The starting design was an 83-residue helical minibinder that laid its first and third helices against the target, a bacterial winged helix-turn-helix domain-containing protein.

Target sequence: MGDSISGRITYKALTLDLEGYKVHVSDQIVDLTQREFELLKILLQNQGRVLSRQTLLNRVWSYDFYGDERIVDTHIKNLRKKLGLDYVETIRGVGYRIDYEIEK

Starting binder: SPPNGLSPAEIAEIEEMIAFLQKEFQGFLAHARKSKRKDIRRQMEALAAQLEEKLKNNPPDDATLDFVFKINDRAFELVKQLR

Modelled complex:
């Protein structure tokens, strides 16, 4: 269900409420930080595309972020741990992806 | 095995993540300290005190790690206000 006013993204067991900044895995709310939420959102909004660490850094931390790019890796690791799901794929040497949902 | 049934490998992983987040936090703190925004500096110093207190009094477990992530996230939001 994706109502642009309520702003929802659904993907397999995940439901993201973009207006409320809430995430459910199935029917259970998961407490994400704002960075973790933004990472999940951009990956879901770009299903099938591999997003580089630099792209994720620029979009989630901003273009002016001065710091170690590995902050992305650290947050992805914690995001996976909190979700208990394997939807976020590591593409070695390139970045991260949530793949297309199985259509049929 | 202490603490709280975590394996030595799990504890080491949590410790490594905390150390990384502390390094990032120190960068945010340094940035805030250079700012003329007294309100931001005060909030960042309060976060530093909370982080120090938490790590001094708690083992490197999942709850502590979650707290450190939350502090790091809040610190980043404060730095964003400095542009």
């Amino acid at each position: 269900m994706g109502d642009s006013i309520s702003g929802r993204i659904t993907y397999k067991a995940l439901t993201l409420d973009l207006e409320g900044y809430k995430v459910h895995v199935s029917d259970q709310i998961v407490d994400l930080t704002q960075r973790e939420f933004e990472l999940l959102k951009i990956l879901l909004q770009n299903q099938g595309r591999v997003l580089s660490r630099q792209t994720l850094l620029n979009r989630v931390w901003s273009y002016d972020f001065y710091g170690d790019e590995r902050i992305v890796d650290t947050h992805i690791k914690n995001l996976r741990k909190k979700l208990g799901l394997d939807y976020v794929e590591t593409i070695r040497g390139v970045g991260y992806r949530i793949d297309y949902e199985i259509e049929k | 095995s202490p603490p709280n049934g975590l394996s030595p490998a799990e504890i080491a992983e949590i410790e490594e993540m905390i150390a990384f987040l502390q390094k990032e936090f120190q960068g945010f703190l340094a940035h805030a300290r250079k700012s003329k925004r007294k309100d931001i500096r005060r909030q960042m110093e309060a976060l530093a005190a909370q982080l120090e207190e938490k790590l001094k009094n708690n083992p490197p477990d999942d709850a502590t790690l979650d707290f450190v992530f939350k502090i790091n996230d809040r610190a980043f939001e404060l730095v964003k206000q400095l542009r």

Binder helix 1 rested M17, F20 and L21 along the target helix carrying R70, I71, T74 and K77. From binder helix 3, F69 met the target's T74, H75 and N78, while D73 and F76 reached the area around target R35. Salt bridges were scattered around these contacts. Every structure and binding outcome here came from computation, with nothing measured in the lab.

Each round tested replacements on the baseline, the best design up to that point.

## Round 1: L65Y

L65Y ranked far worse than the starting design. The leucine, on binder helix 3, had only grazed the target's N78 and K81, and with tyrosine the binder could not be placed with confidence. The larger, rigid ring may not have fitted, though that is an inference.

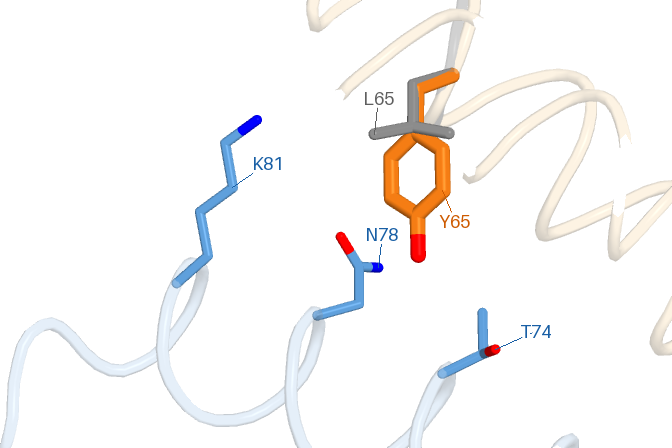
L65Y laid onto the earlier design's pose near target T74, N78 and K81, with the old side chain gray, the new one orange and target residues blue. These views use one predicted model apiece and draw its polar contacts as dashes; the description keeps to bonds found in a majority of the models.

## Round 2: M17R + F69I

M17R + F69I made a much poorer predicted binder. Binder M17 had lain against the target's K77, and F69 against its T74, H75 and N78. No reliable pose remained. Arginine could have repelled the lysine, and isoleucine lacks a broad, flat face, but their effects could not be separated.

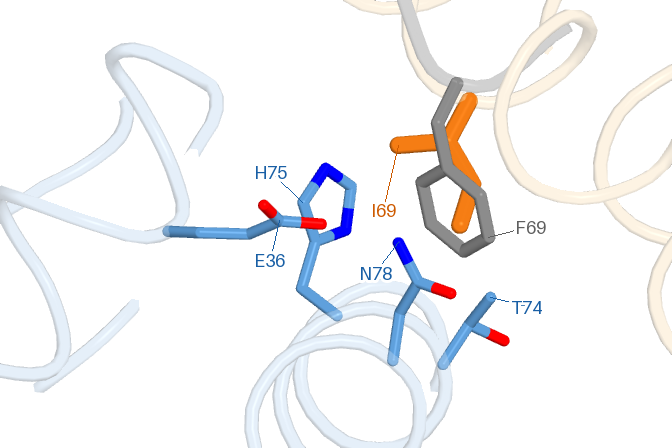
F69I with target E36, T74, H75 and N78.

## Round 3: K70R

With K70R, the ranking was about unchanged, and the baseline stayed. Arginine kept this helix 3 position's salt bridge to target D31 and added a hydrogen bond to that residue's backbone. It also approached the target's positive K82, which may have offset any gain.

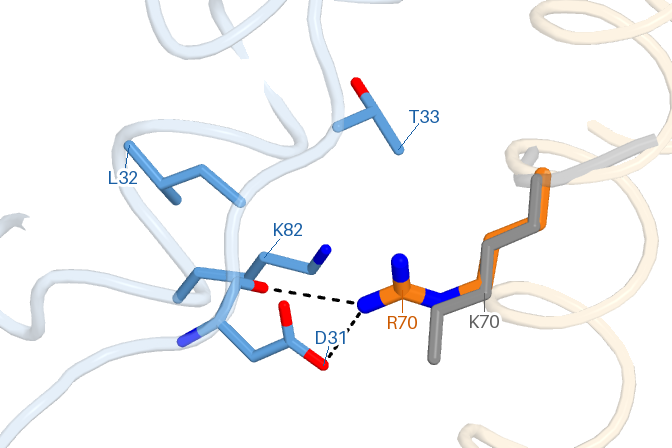
K70R with target D31, L32, T33 and K82.

## Round 4: F69E

F69E ranked far worse. The ring that had covered target T74, H75 and N78 became a carboxylate, and the model found no dependable pose. Charged groups are costly to strip of water, so this patch probably suited a nonpolar partner better.

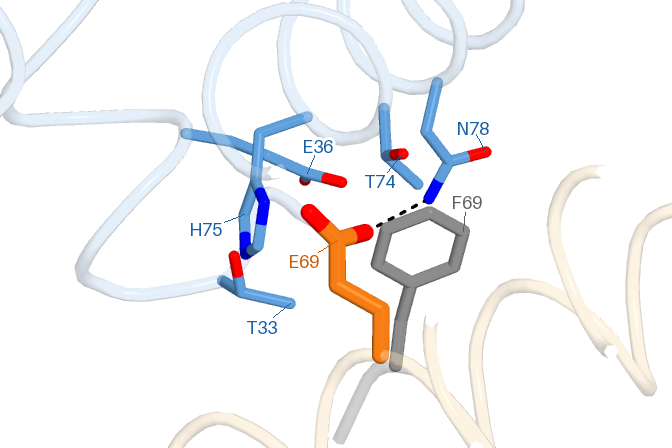
F69E with target T33, E36, T74, H75 and N78.

## Round 5: T64V

T64V left predicted binding about level and was not kept. Neither side chain at this helix 3 position steadily touched the target. Small gains elsewhere, including a hydrogen bond from binder E24 to the backbone of target D68, brought no clear benefit.

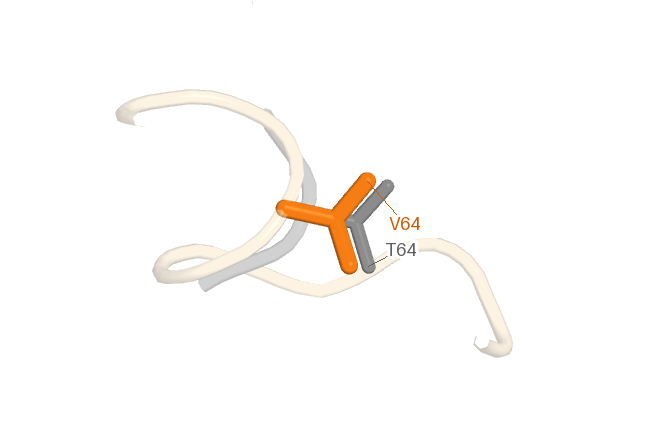
T64V, with no target residue close enough to be drawn.

## Round 6: F76L

The F76L variant was a far poorer predicted binder. On helix 3, phenylalanine had spanned the target's R35, W61 and F65, whereas leucine reached only F65. Binder K70 also lost its salt bridge to target D31, although helix 1 picked up some contacts. An aromatic ring can pack against both arginine and other rings, which probably suited this site better than leucine's smaller surface.

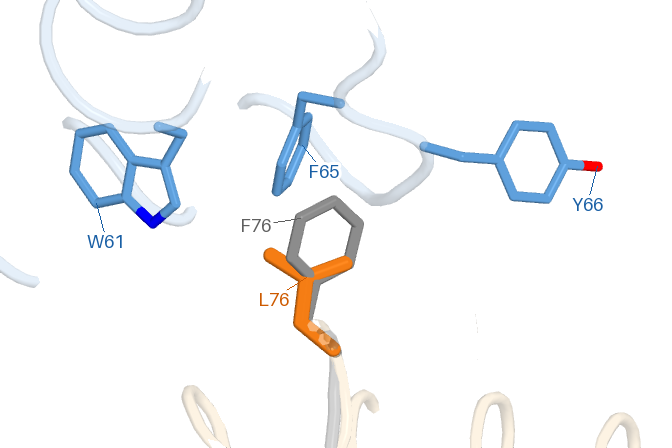
F76L with target W61, F65 and Y66, the old binder laid onto the new pose.

## Round 7: K70S

K70S ranked worse. Short, neutral serine gave up the salt bridge to target D31, and nearby binder D73 lost its hold on target T33 and the R35 backbone. Since arginine had been tolerated, a long, positive side chain seemed to be what mattered here.

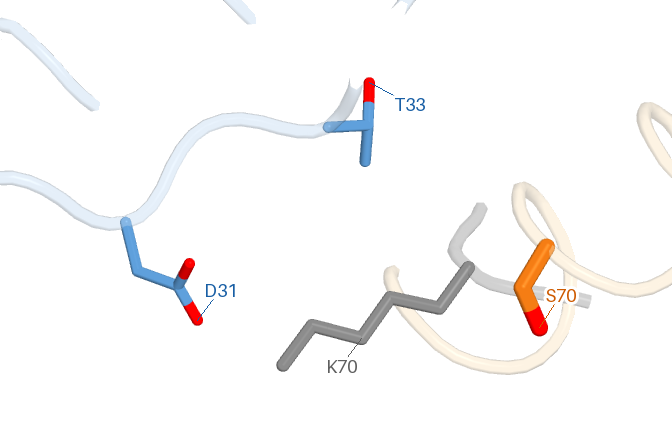
K70S with target D31 and T33.

## Round 8: F20I + K80Q

F20I + K80Q was a better predicted binder and became the baseline. On helix 1, isoleucine kept the ring's contacts with target R70 and I71 but not those with D68 and T74. On helix 3, glutamine removed a positive charge near target R35 and just brushed Q34.

Elsewhere, binder E16 paired with target R70, L21 reached I71 and K23 met D68, while contacts with target F65 and K82 were lost. Less repulsion and a resettled helix 1 were both plausible causes, and neither replacement was tested alone.

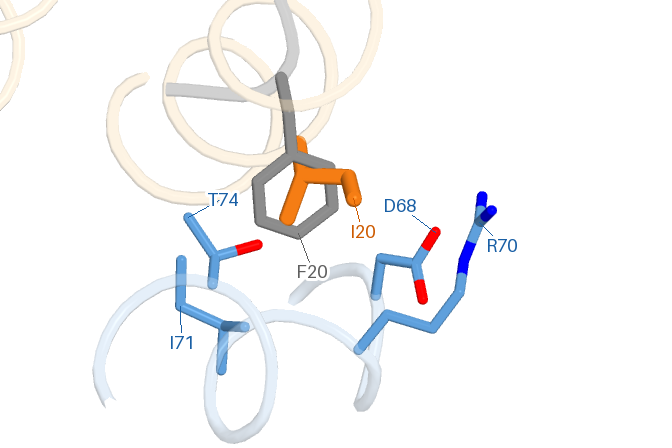
F20I with target D68, R70, I71 and T74.

## Round 9: L21M

L21M ranked about the same as the new baseline and was set aside. Methionine preserved helix 1's packing on target I71 and T74 and extended it to H75, while binder K23 slipped off target D68. Either aliphatic side chain appeared adequate.

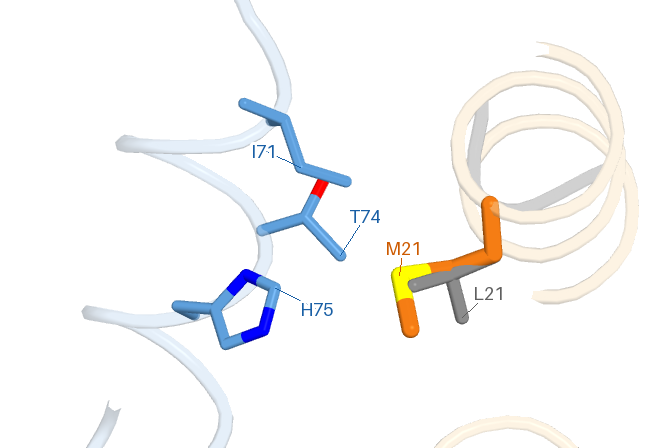
L21M with target I71, T74 and H75.

## Round 10: L21F + F28Y

Together, L21F + F28Y ranked much worse. Binder F21 still touched target I71 and T74, while position 28 traded packing on target Y63 for a hydrogen bond to R35. Earlier along helix 1, E13 and M17 lost their grip on target K77, and M17 also left T74. Extra bulk may have shifted the helix, but neither replacement could be singled out.

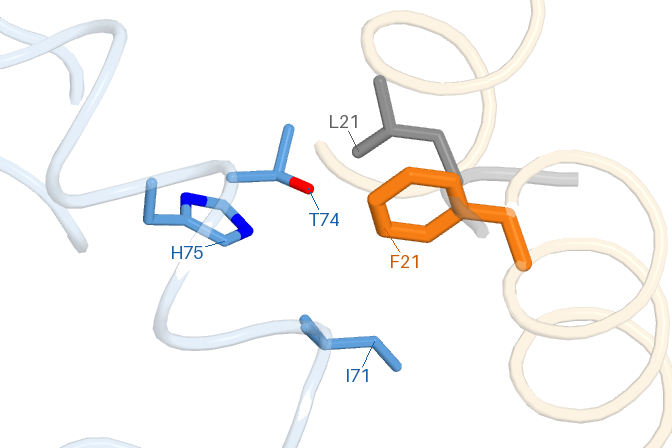
L21F with target I71, T74 and H75.

## Round 11: E24Q

E24Q gave a better predicted binder and was carried forward. In the baseline, this helix 1 glutamate had formed a salt bridge with target R35 and a hydrogen bond to W61. Glutamine gave up both, kept the contact with I71 and added packing on Y66.

The contacts alone did not explain the gain. A neutral amide may have been easier to bury among these residues, especially near target D68, whose like charge E24 had faced in the starting design.

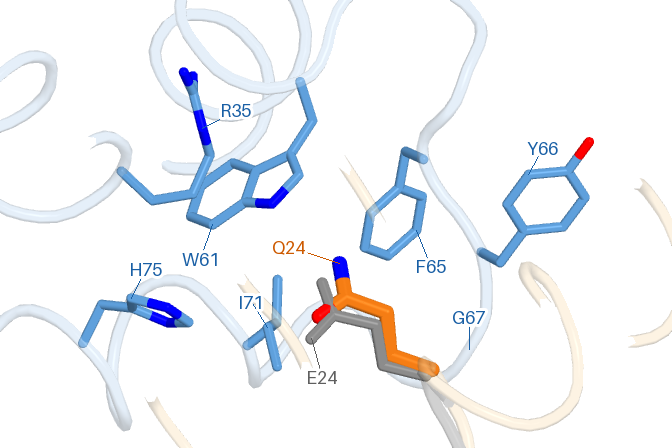
E24Q with target R35, W61, F65, Y66, G67, I71 and H75.

## Round 12: N72T

N72T made no real difference to the ranking, so the baseline stood. Neither residue at this helix 3 position held a steady target contact. Elsewhere, binder M17 reached target N78, and K23 drew near the like charge of target R70.

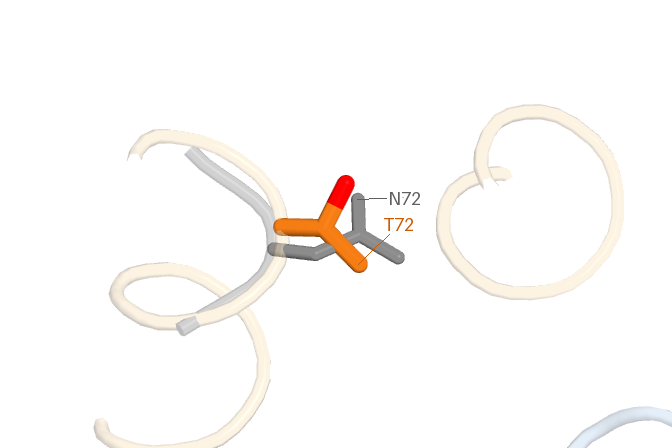
N72T, with no target residue close enough to be drawn.

## Round 13: Q80Y

Q80Y ranked level with the baseline and was not adopted. Near the end of helix 3, the glutamine by now had no lasting target contact, while tyrosine reached S62 in a target loop. That peripheral packing apparently added little.

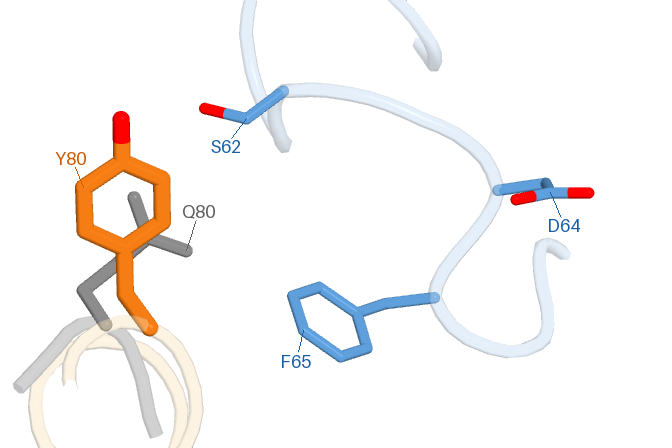
Q80Y with target S62, D64 and F65.

## Round 14: F69Q

F69Q produced a far poorer predicted binder. Glutamine hydrogen-bonded to target E36 and the H75 backbone and still touched H75 and N78, but it lost T74. Binder D73 also gave up its hydrogen bonds to the backbone of target Q34 and R35, and binder D66 came near the negative E36. As with glutamate earlier, a polar side chain seemed unable to stand in for the ring.

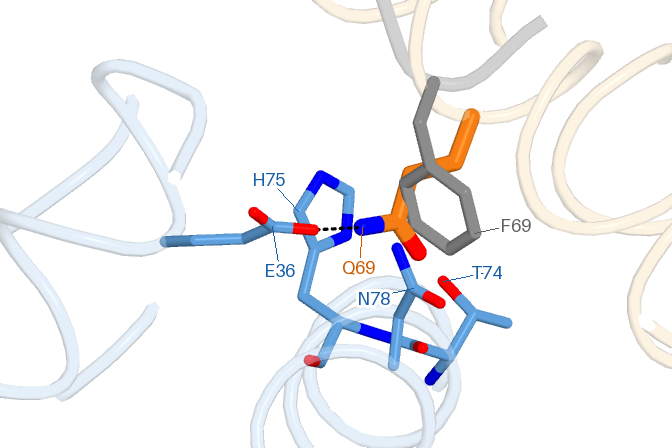
F69Q with target E36, T74, H75 and N78.

## Round 15: N72T + E77Q

N72T + E77Q ranked neither clearly better nor worse, and both were dropped. Binder position 72 again made no steady target contact. Further along helix 3, Q77 still leaned on target Q34 but lacked the glutamate's hydrogen bond, suggesting that bond was dispensable.

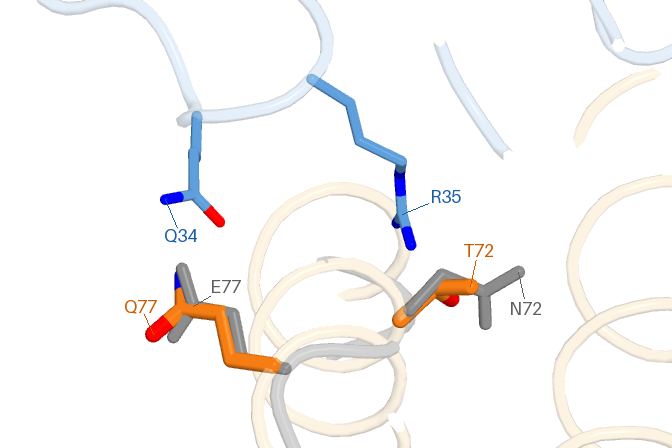
N72T + E77Q with target Q34 and R35.

## Round 16: E53D + N72T

Predicted binding held steady with E53D + N72T, leaving the baseline in place. Neither position engaged the target before or after, and the replacement at 53 only shortened an acidic side chain on binder helix 2.

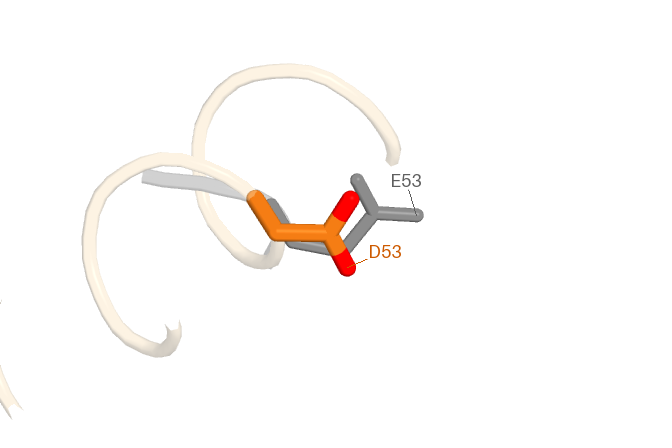
E53D, with no target residue close enough to be drawn.

## Round 17: G27M

G27M ranked much the same and was not retained. Glycine had offered no steady contact from helix 1, whereas methionine reached the target loop at Y66 and G67. There was evidently room for it, but no clear reward.

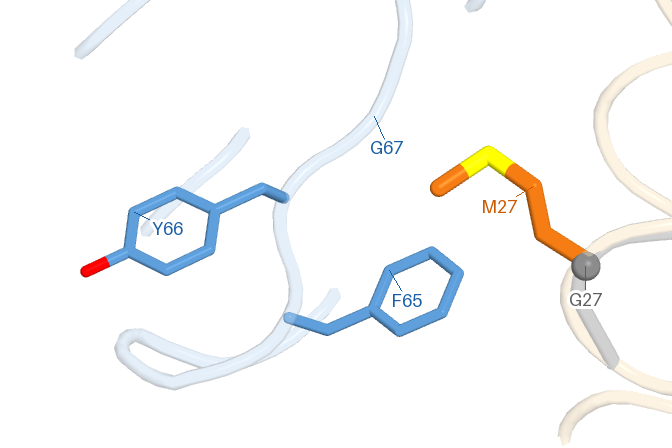
G27M with target F65, Y66 and G67.

## Round 18: I20Q

I20Q was a comparable predicted binder and did not displace the baseline. Glutamine stayed against target R70 but let go of I71, while binder M17 reached target N78 and binder R83 met D64. Position 20 did not appear to require a hydrophobic residue.

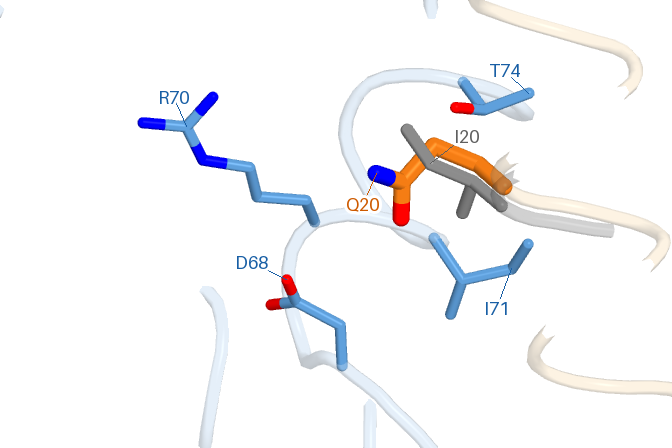
I20Q with target D68, R70, I71 and T74.

## What this target wants

The best design came from round 11 and carried F20I + E24Q + K80Q. It ranked far better than the start, with a confidently predicted interface.

Final binder: SPPNGLSPAEIAEIEEMIAILQKQFQGFLAHARKSKRKDIRRQMEALAAQLEEKLKNNPPDDATLDFVFKINDRAFELVQQLR

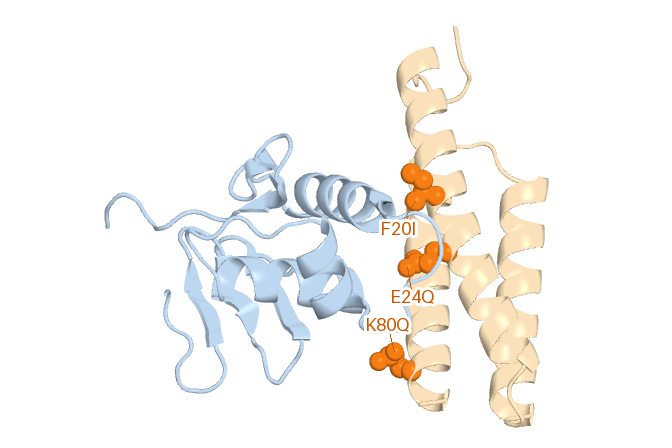
The final complex, with the target pale blue, the binder pale orange and side chains that differ from the start as orange spheres.

The predictions favored phenylalanine at two places on binder helix 3: position 69, against target T74, H75 and N78, and position 76, against R35 and W61. They also favored lysine or arginine at binder 70, facing target D31. Binder D73 bonded to the backbone of target Q34 and R35, and binder E13, E16, D62 and D66 paired with target K77, R70, K81 and K82 respectively, though none of these acids was replaced to test its worth.

On binder helix 1, the predictions favored neutral glutamine over glutamate at 24. They accepted leucine or methionine at 21 and isoleucine or glutamine at 20, along the target's R70, I71 and T74. Glutamine and tyrosine served equally at binder 80, where dropping the positive charge near target R35 may have helped.

They argued against polar residues at binder 69, leucine at 76, serine at 70 and tyrosine at 65, and against the pairs M17R + F69I and L21F + F28Y. Extra contacts with the target's outlying loop brought no clear predicted gain.